The target is a bacterial CSD domain-containing protein.

Target sequence: MKGTVELFNEAKGFGFIKPDEGEKHLIVQRGNIIAPSHSLIEGQRVEFEIIQGEKGLEAVKVNIL

Starting nanobody, numbered sequentially along the chain: DVQLVESGGGLVNPGGSLRLSCAASGRTSIIYYMGWFRQAPGKEREFVVAIGRDGSTQDAVSLEGRFTISRDNAKNTVYLQINSLRPEDTAVYYCASDLSSDPGYAVRIEYYVYWGQGTLVTVSS

Structure prediction before any mutation:
Amino acid sequence: MKGTVELFNEAKGFGFIKPDEGEKHLIVQRGNIIAPSHSLIEGQRVEFEIIQGEKGLEAVKVNIL
Amino acid sequence: DVQLVESGGGLVNPGGSLRLSCAASGRTSIIYYMGWFRQAPGKEREFVVAIGRDGSTQDAVSLEGRFTISRDNAKNTVYLQINSLRPEDTAVYYCASDLSSDPGYAVRIEYYVYWGQGTLVTVSS
């Protein structure tokens, strides 16, 4: 699945992705970012998988395109 | 980005009521949940209530339904109605916003990214 990074909070180690399909923003944790920096920048195009976590949906295996 | 401004704090008598407001401006279209938190002197900031874009609400169970949140979408403003005020409700009340649409994140302080400056509510003893 593909989407766009809405924001990434470096201090807290998480961010939000807006998927190309659907309305819901997805949380991405730093540990689920494959890129060497383990960080994202607003506006980056990404690919990812969705899982159902305990708190809600999360993006995992996040790759920068 | 997003700016949040609280208002409506003040001194009230026990048993009284107060209505707080939080006006959002900027990139408000990315916000899904608007929430209220409070911090009493010497205590950690705690969750009070939140309201989602769809109008659904999440309440802290310990507050016994005395706190009601509502939303005016045309004004990008949420309101906190506080009834049956007690001295232990004395705190700084903060408005905050969250981008996630999942209730599991909406009750957790760590996922709120934009914060207001706070408004003080004092309940006389």
């Amino acid at each position: 699945m593909k989407g766009t990074v809405e924001l990434f909070n470096e201090a807290k180690g998480f961010g939000f992705i807006k998927p190309d399909e659907g309305e819901k923003h997805l949380i991405v944790q730093r540990g689920n970012i494959i890129a060497p920096s383990h960080s994202l920048i607003e506006g980056q195009r990404v690919e990812f998988e969705i899982i159902q976590g305990e708190k809600g949906l999360e993006a995992v295996k996040v790759n920068i395109l | 980005d997003v700016q949040l401004v609280e208002s409506g704090g003040g001194l009230v008598n026990p048993g009284g009521s107060l209505r707080l407001s939080c006006a959002a401006s900027g990139r408000t279209s990315i916000i899904y949940y608007m929430g209220w938190f409070r911090q009493a002197p010497g205590k950690e900031r705690e969750f009070v209530v939140a309201i989602g874009r769809d109008g659904s609400t999440q309440d802290a169970v310990s507050l016994e339904g005395r706190f009601t949140i509502s939303r005016d979408n045309a004004k990008n403003t949420v309101y906190l109605q506080i009834n049956s005020l007690r001295p232990e409700d004395t705190a700084v009340y903060y408005c905050a916003s969250d981008l996630s649409s999942d209730p599991g994140y909406a009750v957790r302080i760590e996922y709120y990214v934009y914060w207001g400056q706070g408004t003080l509510v004092t309940v006389s003893s």

All structures and binding effects described here are computed predictions, not measurements.

The first step is S101R, in the binder's CDR3, and predicted binding is weaker. Ser101 rests against the target's Lys24, whereas the arginine variant cannot be placed on the target with confidence. A positive side chain beside that lysine is a plausible cause. The starting design is kept.

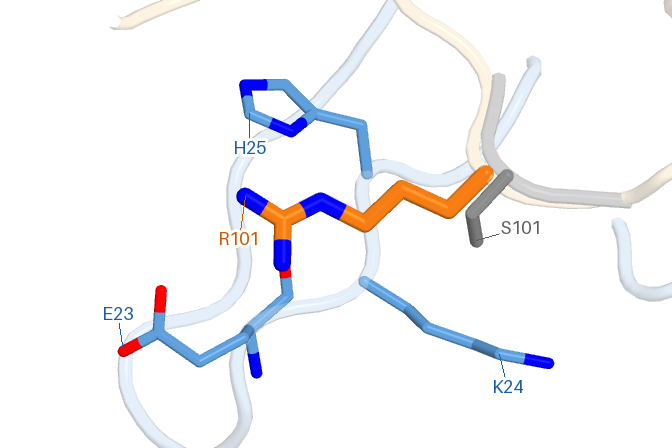
S101R near the target's Glu23, Lys24 and His25, with the old side chain in gray, the new one in orange and target residues in blue. Throughout, dashed lines are the polar contacts of just the one model drawn; the discussion ignores those that don't recur across predictions.

Y105S, also in CDR3, makes predicted binding much weaker. Tyr105 lies against the target's Ile27, Lys55 and Gly56 and hydrogen-bonds to its Glu58. Serine retains a hydroxyl but has neither the reach nor the broad face of the ring, which may be why no reliable complex emerges. The substitution is dropped.

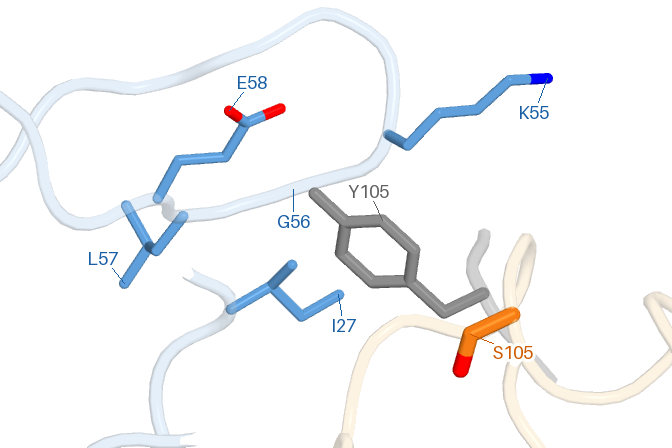
Y105S with the target's Ile27, Lys55, Gly56, Leu57 and Glu58.

With S101W/Y105F, predicted binding is stronger. Trp101 extends the serine's contact with the target's Lys24 to Glu23 as well. Phe105 gives up the hydrogen bond to Glu58 but still touches that residue, along with Ile27, Lys55 and Gly56. The binder's Leu99 also gains contact with the target's Glu6. Neither substitution can be credited alone, though the tyrosine hydroxyl appears dispensable here. The pair becomes part of the best design so far.

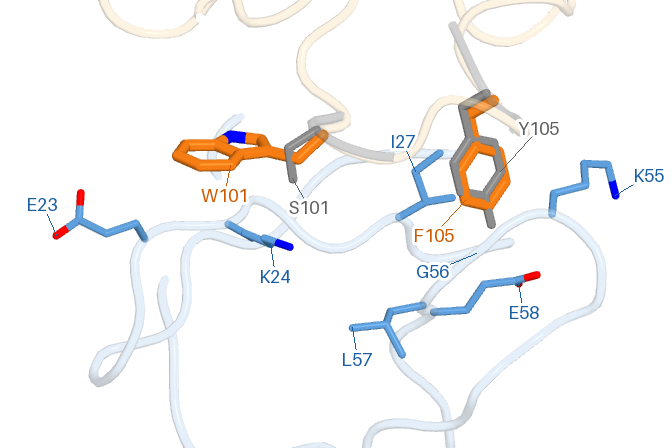
S101W/Y105F with the target's Glu23, Lys24, Ile27, Lys55, Gly56, Leu57 and Glu58.

The next step, E110W in CDR3, strengthens predicted binding. Glu110 only grazes the target's Lys12 and Phe14. Tryptophan settles against both and forms a backbone hydrogen bond with Lys12. Its large ring probably suits the aromatic phenylalanine and the hydrocarbon stretch of the lysine better than a carboxylate does. Trp110 is carried forward.

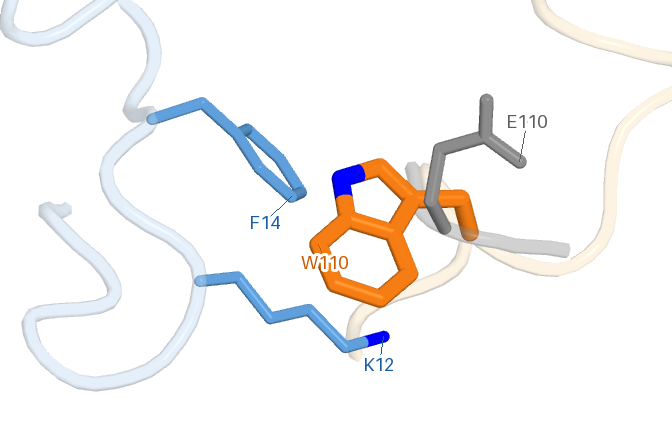
E110W beside the target's Lys12 and Phe14.

G104S gives much weaker predicted binding. Gly104, in CDR3, just brushes the target's Lys55, and serine adds only a faint contact with Gly56. Elsewhere in the binder, Val113 gains contact with the target's Phe16, but Trp101 loses Glu23 and Asp102 loses Gly56. Such scattered changes suggest that the loop shifts, perhaps because it needs the backbone freedom of glycine. Gly104 stays.

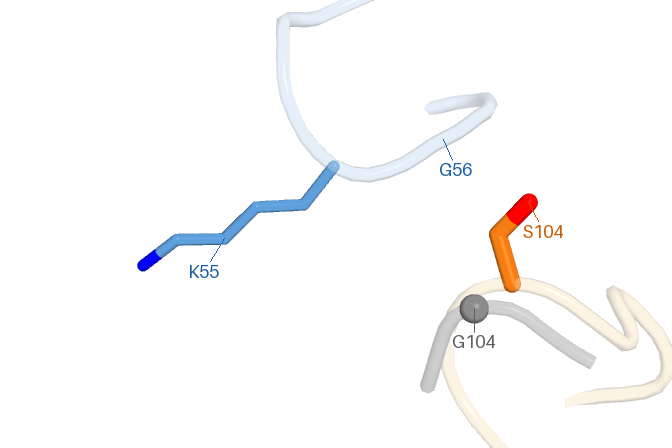
G104S beside the target's Lys55 and Gly56.

Predicted binding is far weaker with S100Y. Ser100 sits in CDR3 at the edge of the target's Phe16 and Ile27, making little contact with either. Those hydrophobic neighbours might seem to invite a ring, but the tyrosine variant has no dependable placement, possibly for lack of room. Serine is retained.

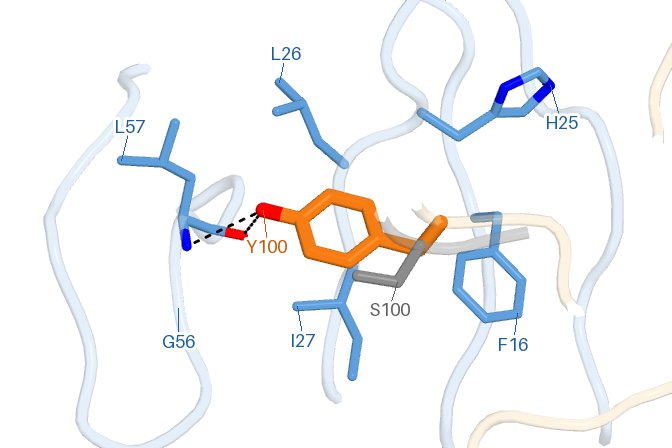
S100Y with the target's Phe16, His25, Leu26, Ile27, Gly56 and Leu57.

Y111L leaves predicted binding much weaker than in the best design so far. Tyr111, in CDR3, covers the target's Phe14 and Ile27, and the complex becomes uncertain with leucine in its place. Hydrophobicity alone seems insufficient: leucine is shorter and lacks both the flat ring and the hydroxyl. The tyrosine stays.

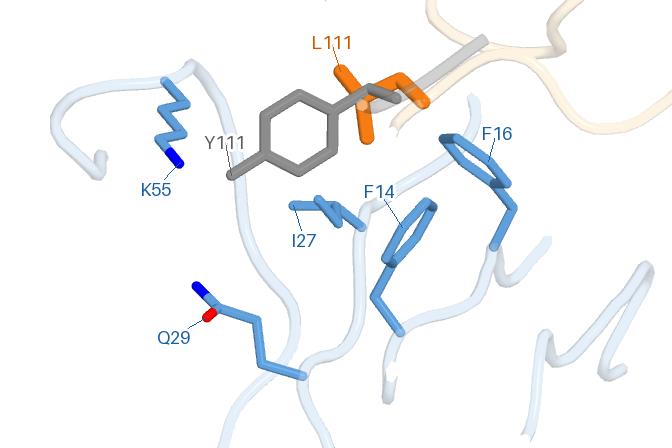
Y111L with the target's Phe14, Phe16, Ile27, Gln29 and Lys55.

For F105K/Y112R, predicted binding is again far weaker. Phe105 had been nestled among the target's Ile27, Lys55, Gly56 and Glu58, while Tyr112 of CDR3 only skimmed Lys12. The variant yields no trustworthy binding arrangement. Both substitutions exchange a ring for a positive charge near a target lysine, so either could be responsible, and neither is kept.

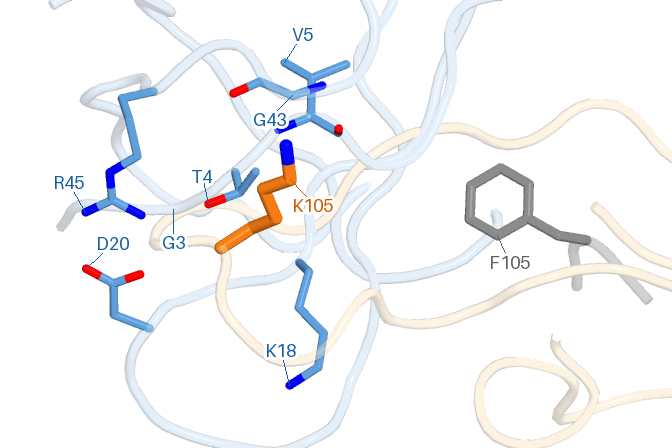
F105K, with the variant laid onto the earlier design's pose, and the target's Gly3, Thr4, Val5, Lys18, Asp20, Gly43 and Arg45.

I109L leaves predicted binding essentially unchanged. At this CDR3 position, isoleucine and leucine alike make only marginal contact with the target's Lys12. Rearranging a hydrophobic side chain so far toward the periphery apparently matters little, and the best design so far keeps Ile109.

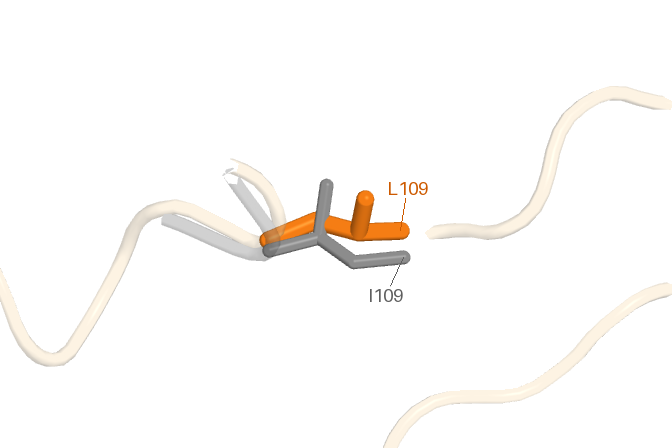
I109L, with no target residue close enough to be drawn.

The step F105I weakens predicted binding sharply. Isoleucine still meets the target's Ile27 and Lys55 but no longer reaches Gly56 or Glu58. The binder's Asp102 loses its hydrogen bond to the backbone of the target's Leu57, and its Arg108 comes away from Lys55, although Ser100 gains contact with Phe16. The ring thus seems both to cover this patch and to hold neighbouring CDR3 residues in position. Phe105 remains.

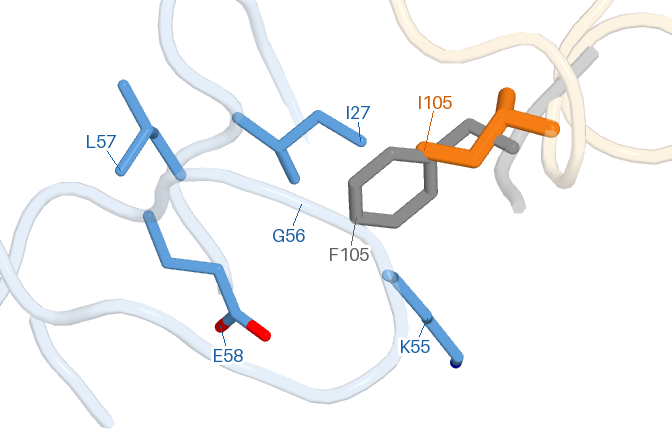
F105I with the target's Ile27, Lys55, Gly56, Leu57 and Glu58.

With G104R/Y114H, predicted binding is much weaker. Beforehand, Gly104 lightly touches the target's Lys55, and Tyr114 of CDR3 lightly touches Leu7. Afterwards the binder has no convincing position on the target. Arginine is a reasonable suspect, given the serine result at 104 and the nearby lysine, but the effect of His114 cannot be separated out. Both are discarded.

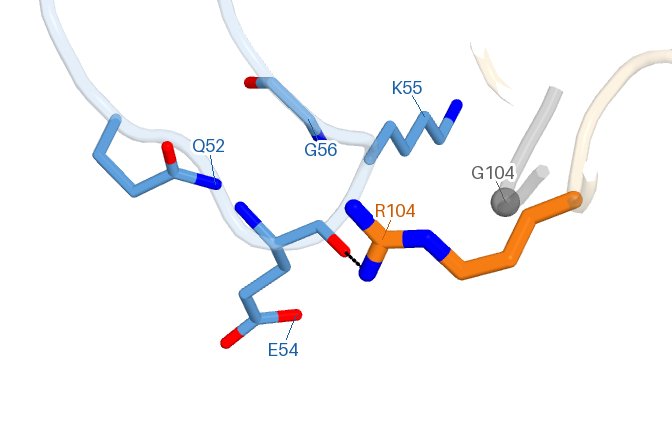
G104R with the target's Gln52, Glu54, Lys55 and Gly56.

F105V also makes predicted binding far weaker. No reliable complex is obtained once valine replaces the ring that spans the target's Ile27, Lys55, Gly56 and Glu58. Together with the serine and isoleucine results, this suggests that the site needs a broad aromatic face that smaller side chains, polar or not, cannot supply. Phenylalanine is kept.

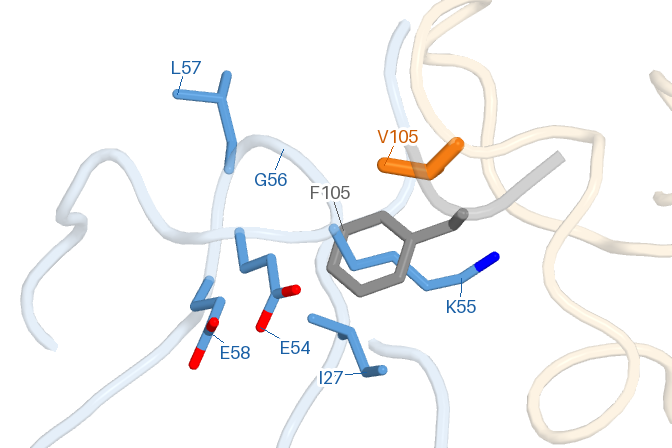
F105V with the target's Ile27, Glu54, Lys55, Gly56, Leu57 and Glu58.

R108D, in CDR3, gives stronger predicted binding. Arg108 lies against the target's Lys55, bringing positive charges together, whereas aspartate forms a salt bridge with that lysine. Turning a likely repulsion into an attraction is the simplest explanation. The binder's Leu99 also picks up a backbone hydrogen bond with the target's His25. Asp108 joins the best design so far.

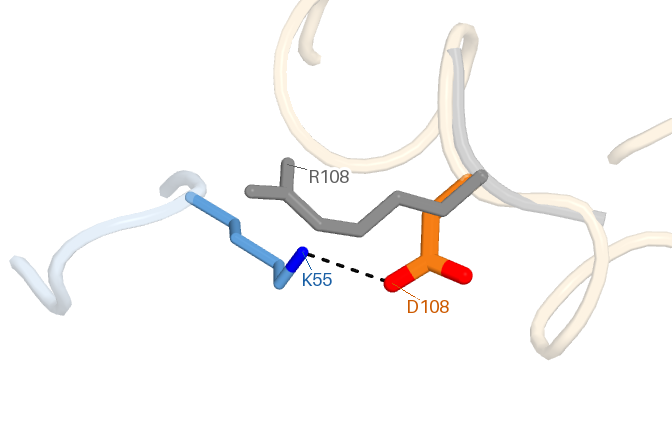
R108D beside the target's Lys55.

G104S is tried again, now alongside Asp108, and predicted binding is much weaker. Serine presses more closely on the target's Lys55 than glycine does. However, the binder's Asp102 and Phe105 both lose contact with the target's Gly56, and the hydrogen bond from Asp102 to the Leu57 backbone disappears. Even a small side chain here appears to unsettle the surrounding loop, so glycine is retained.

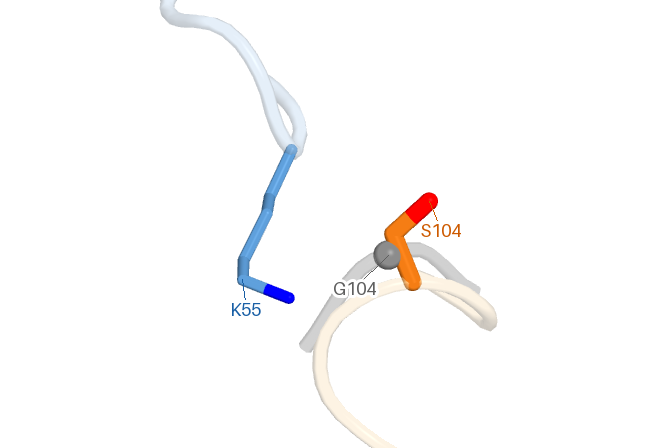
G104S beside the target's Lys55.

Predicted binding is far weaker after W101R/Y111W. Arg101 forms a salt bridge with the target's Glu23 and stays against Lys24. Trp111 keeps the tyrosine's contacts with Phe14 and Ile27, but only touches Gln29, to which Tyr111 is hydrogen-bonded in the best design so far. The binder's Val113 gains contact with the target's Phe16, while Leu99 loses its backbone hydrogen bond with His25. The new salt bridge is not enough to rescue the pair, and the loss cannot be assigned to either substitution. Neither is adopted.

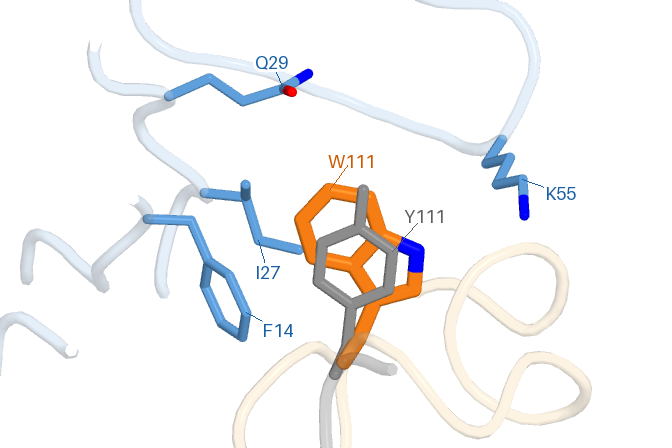
Y111W with the target's Phe14, Ile27, Gln29 and Lys55.

L99I/Y111W likewise produces much weaker predicted binding. Ile99, in CDR3, keeps leucine's contacts with the target's Glu6, Leu7 and Phe16 but loses His25, backbone hydrogen bond included. Trp111 again touches Gln29 without hydrogen-bonding to it. Tryptophan at 111 is common to this step and the previous one, which casts suspicion on it, though it is never tested alone. Leu99 and Tyr111 stay.

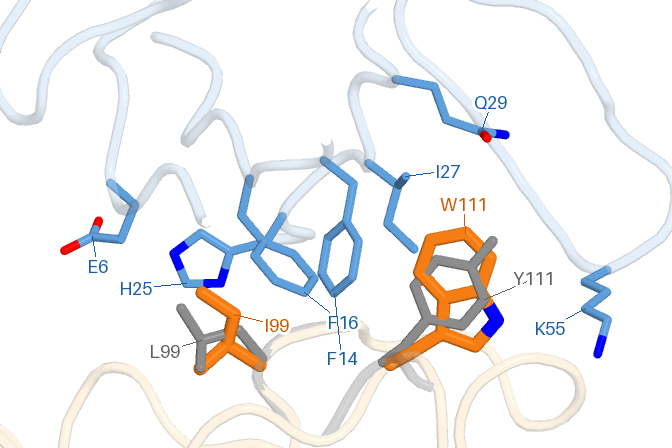
L99I/Y111W with the target's Glu6, Phe14, Phe16, His25, Ile27, Gln29 and Lys55.

D98I makes predicted binding stronger. Asp98, in CDR3, hardly reaches the target's Phe16, while isoleucine sits firmly against the ring. A hydrophobic side chain is probably a better neighbour for phenylalanine than a charged one that prefers water. The gain comes even though the binder's Leu99 loses its backbone hydrogen bond with the target's His25, so that bond seems inessential. Ile98 is carried forward.

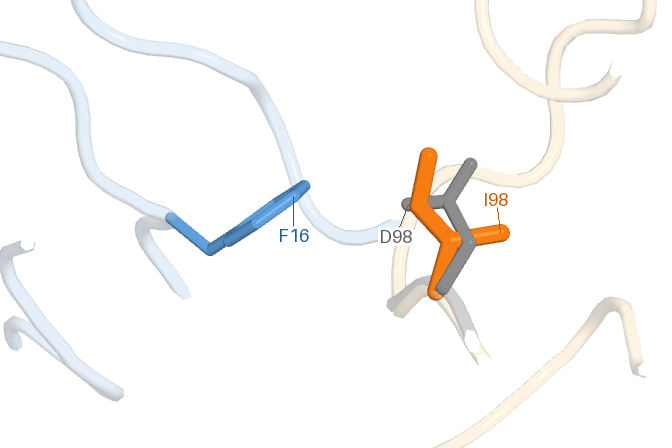
D98I beside the target's Phe16.

With W101K, predicted binding is weaker. Trp101 lies along the target's Glu23 and Lys24, whereas lysine keeps only the Lys24 contact and puts a like charge next to it. Lost surface and repulsion could both contribute, in line with the arginine variants at this position. Trp101 is kept.

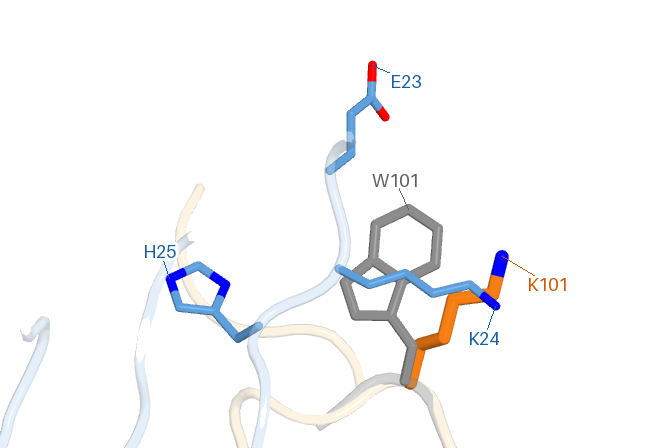
W101K with the target's Glu23, Lys24 and His25.

The best design overall carries D98I/S101W/Y105F/R108D/E110W. Its predicted binding is much stronger than that of the starting nanobody, and its interface is modelled with confidence.

Final sequence: DVQLVESGGGLVNPGGSLRLSCAASGRTSIIYYMGWFRQAPGKEREFVVAIGRDGSTQDAVSLEGRFTISRDNAKNTVYLQINSLRPEDTAVYYCASILSWDPGFAVDIWYYVYWGQGTLVTVSS

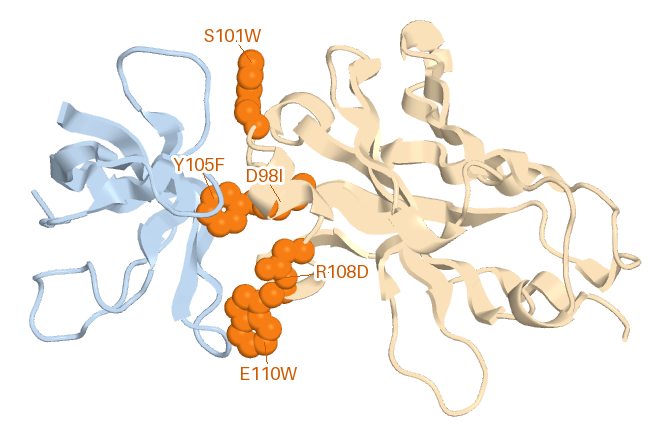
The whole final complex, with the target in pale blue, the binder in pale orange and side chains that differ from the start as orange spheres.

The predictions favor a CDR3 that covers the target's hydrophobic strand residues Leu7, Phe14, Phe16 and Ile27. In the binder, aliphatic Ile98 and Leu99 meet Phe16, and Val113 meets Leu7 and Phe14. Aromatic side chains do much of the rest: phenylalanine or tyrosine at 105 over Ile27, Lys55 and Gly56, tryptophan at 110 against Lys12 and Phe14, and tyrosine at 111 on Phe14 and Ile27, with a hydrogen bond to Gln29. Tryptophan also suits 101, along Glu23 and Lys24.

Around this core, the predictions favor complementary charge and an undisturbed loop. The binder's Asp108 pairs with the target's Lys55, Gly104 makes a backbone-to-backbone hydrogen bond with the same residue, and Asp102 bonds to the backbone of Leu57. From CDR1, Arg27 forms salt bridges with the target's Glu6 and Glu42, and Ile30 touches Glu6, although neither position is varied.

The predictions argue against positive charge facing the target's Lys24 or Lys55, non-aromatic residues at binder position 105, replacing Tyr111, a bulky ring at 100 and adding a side chain at 104.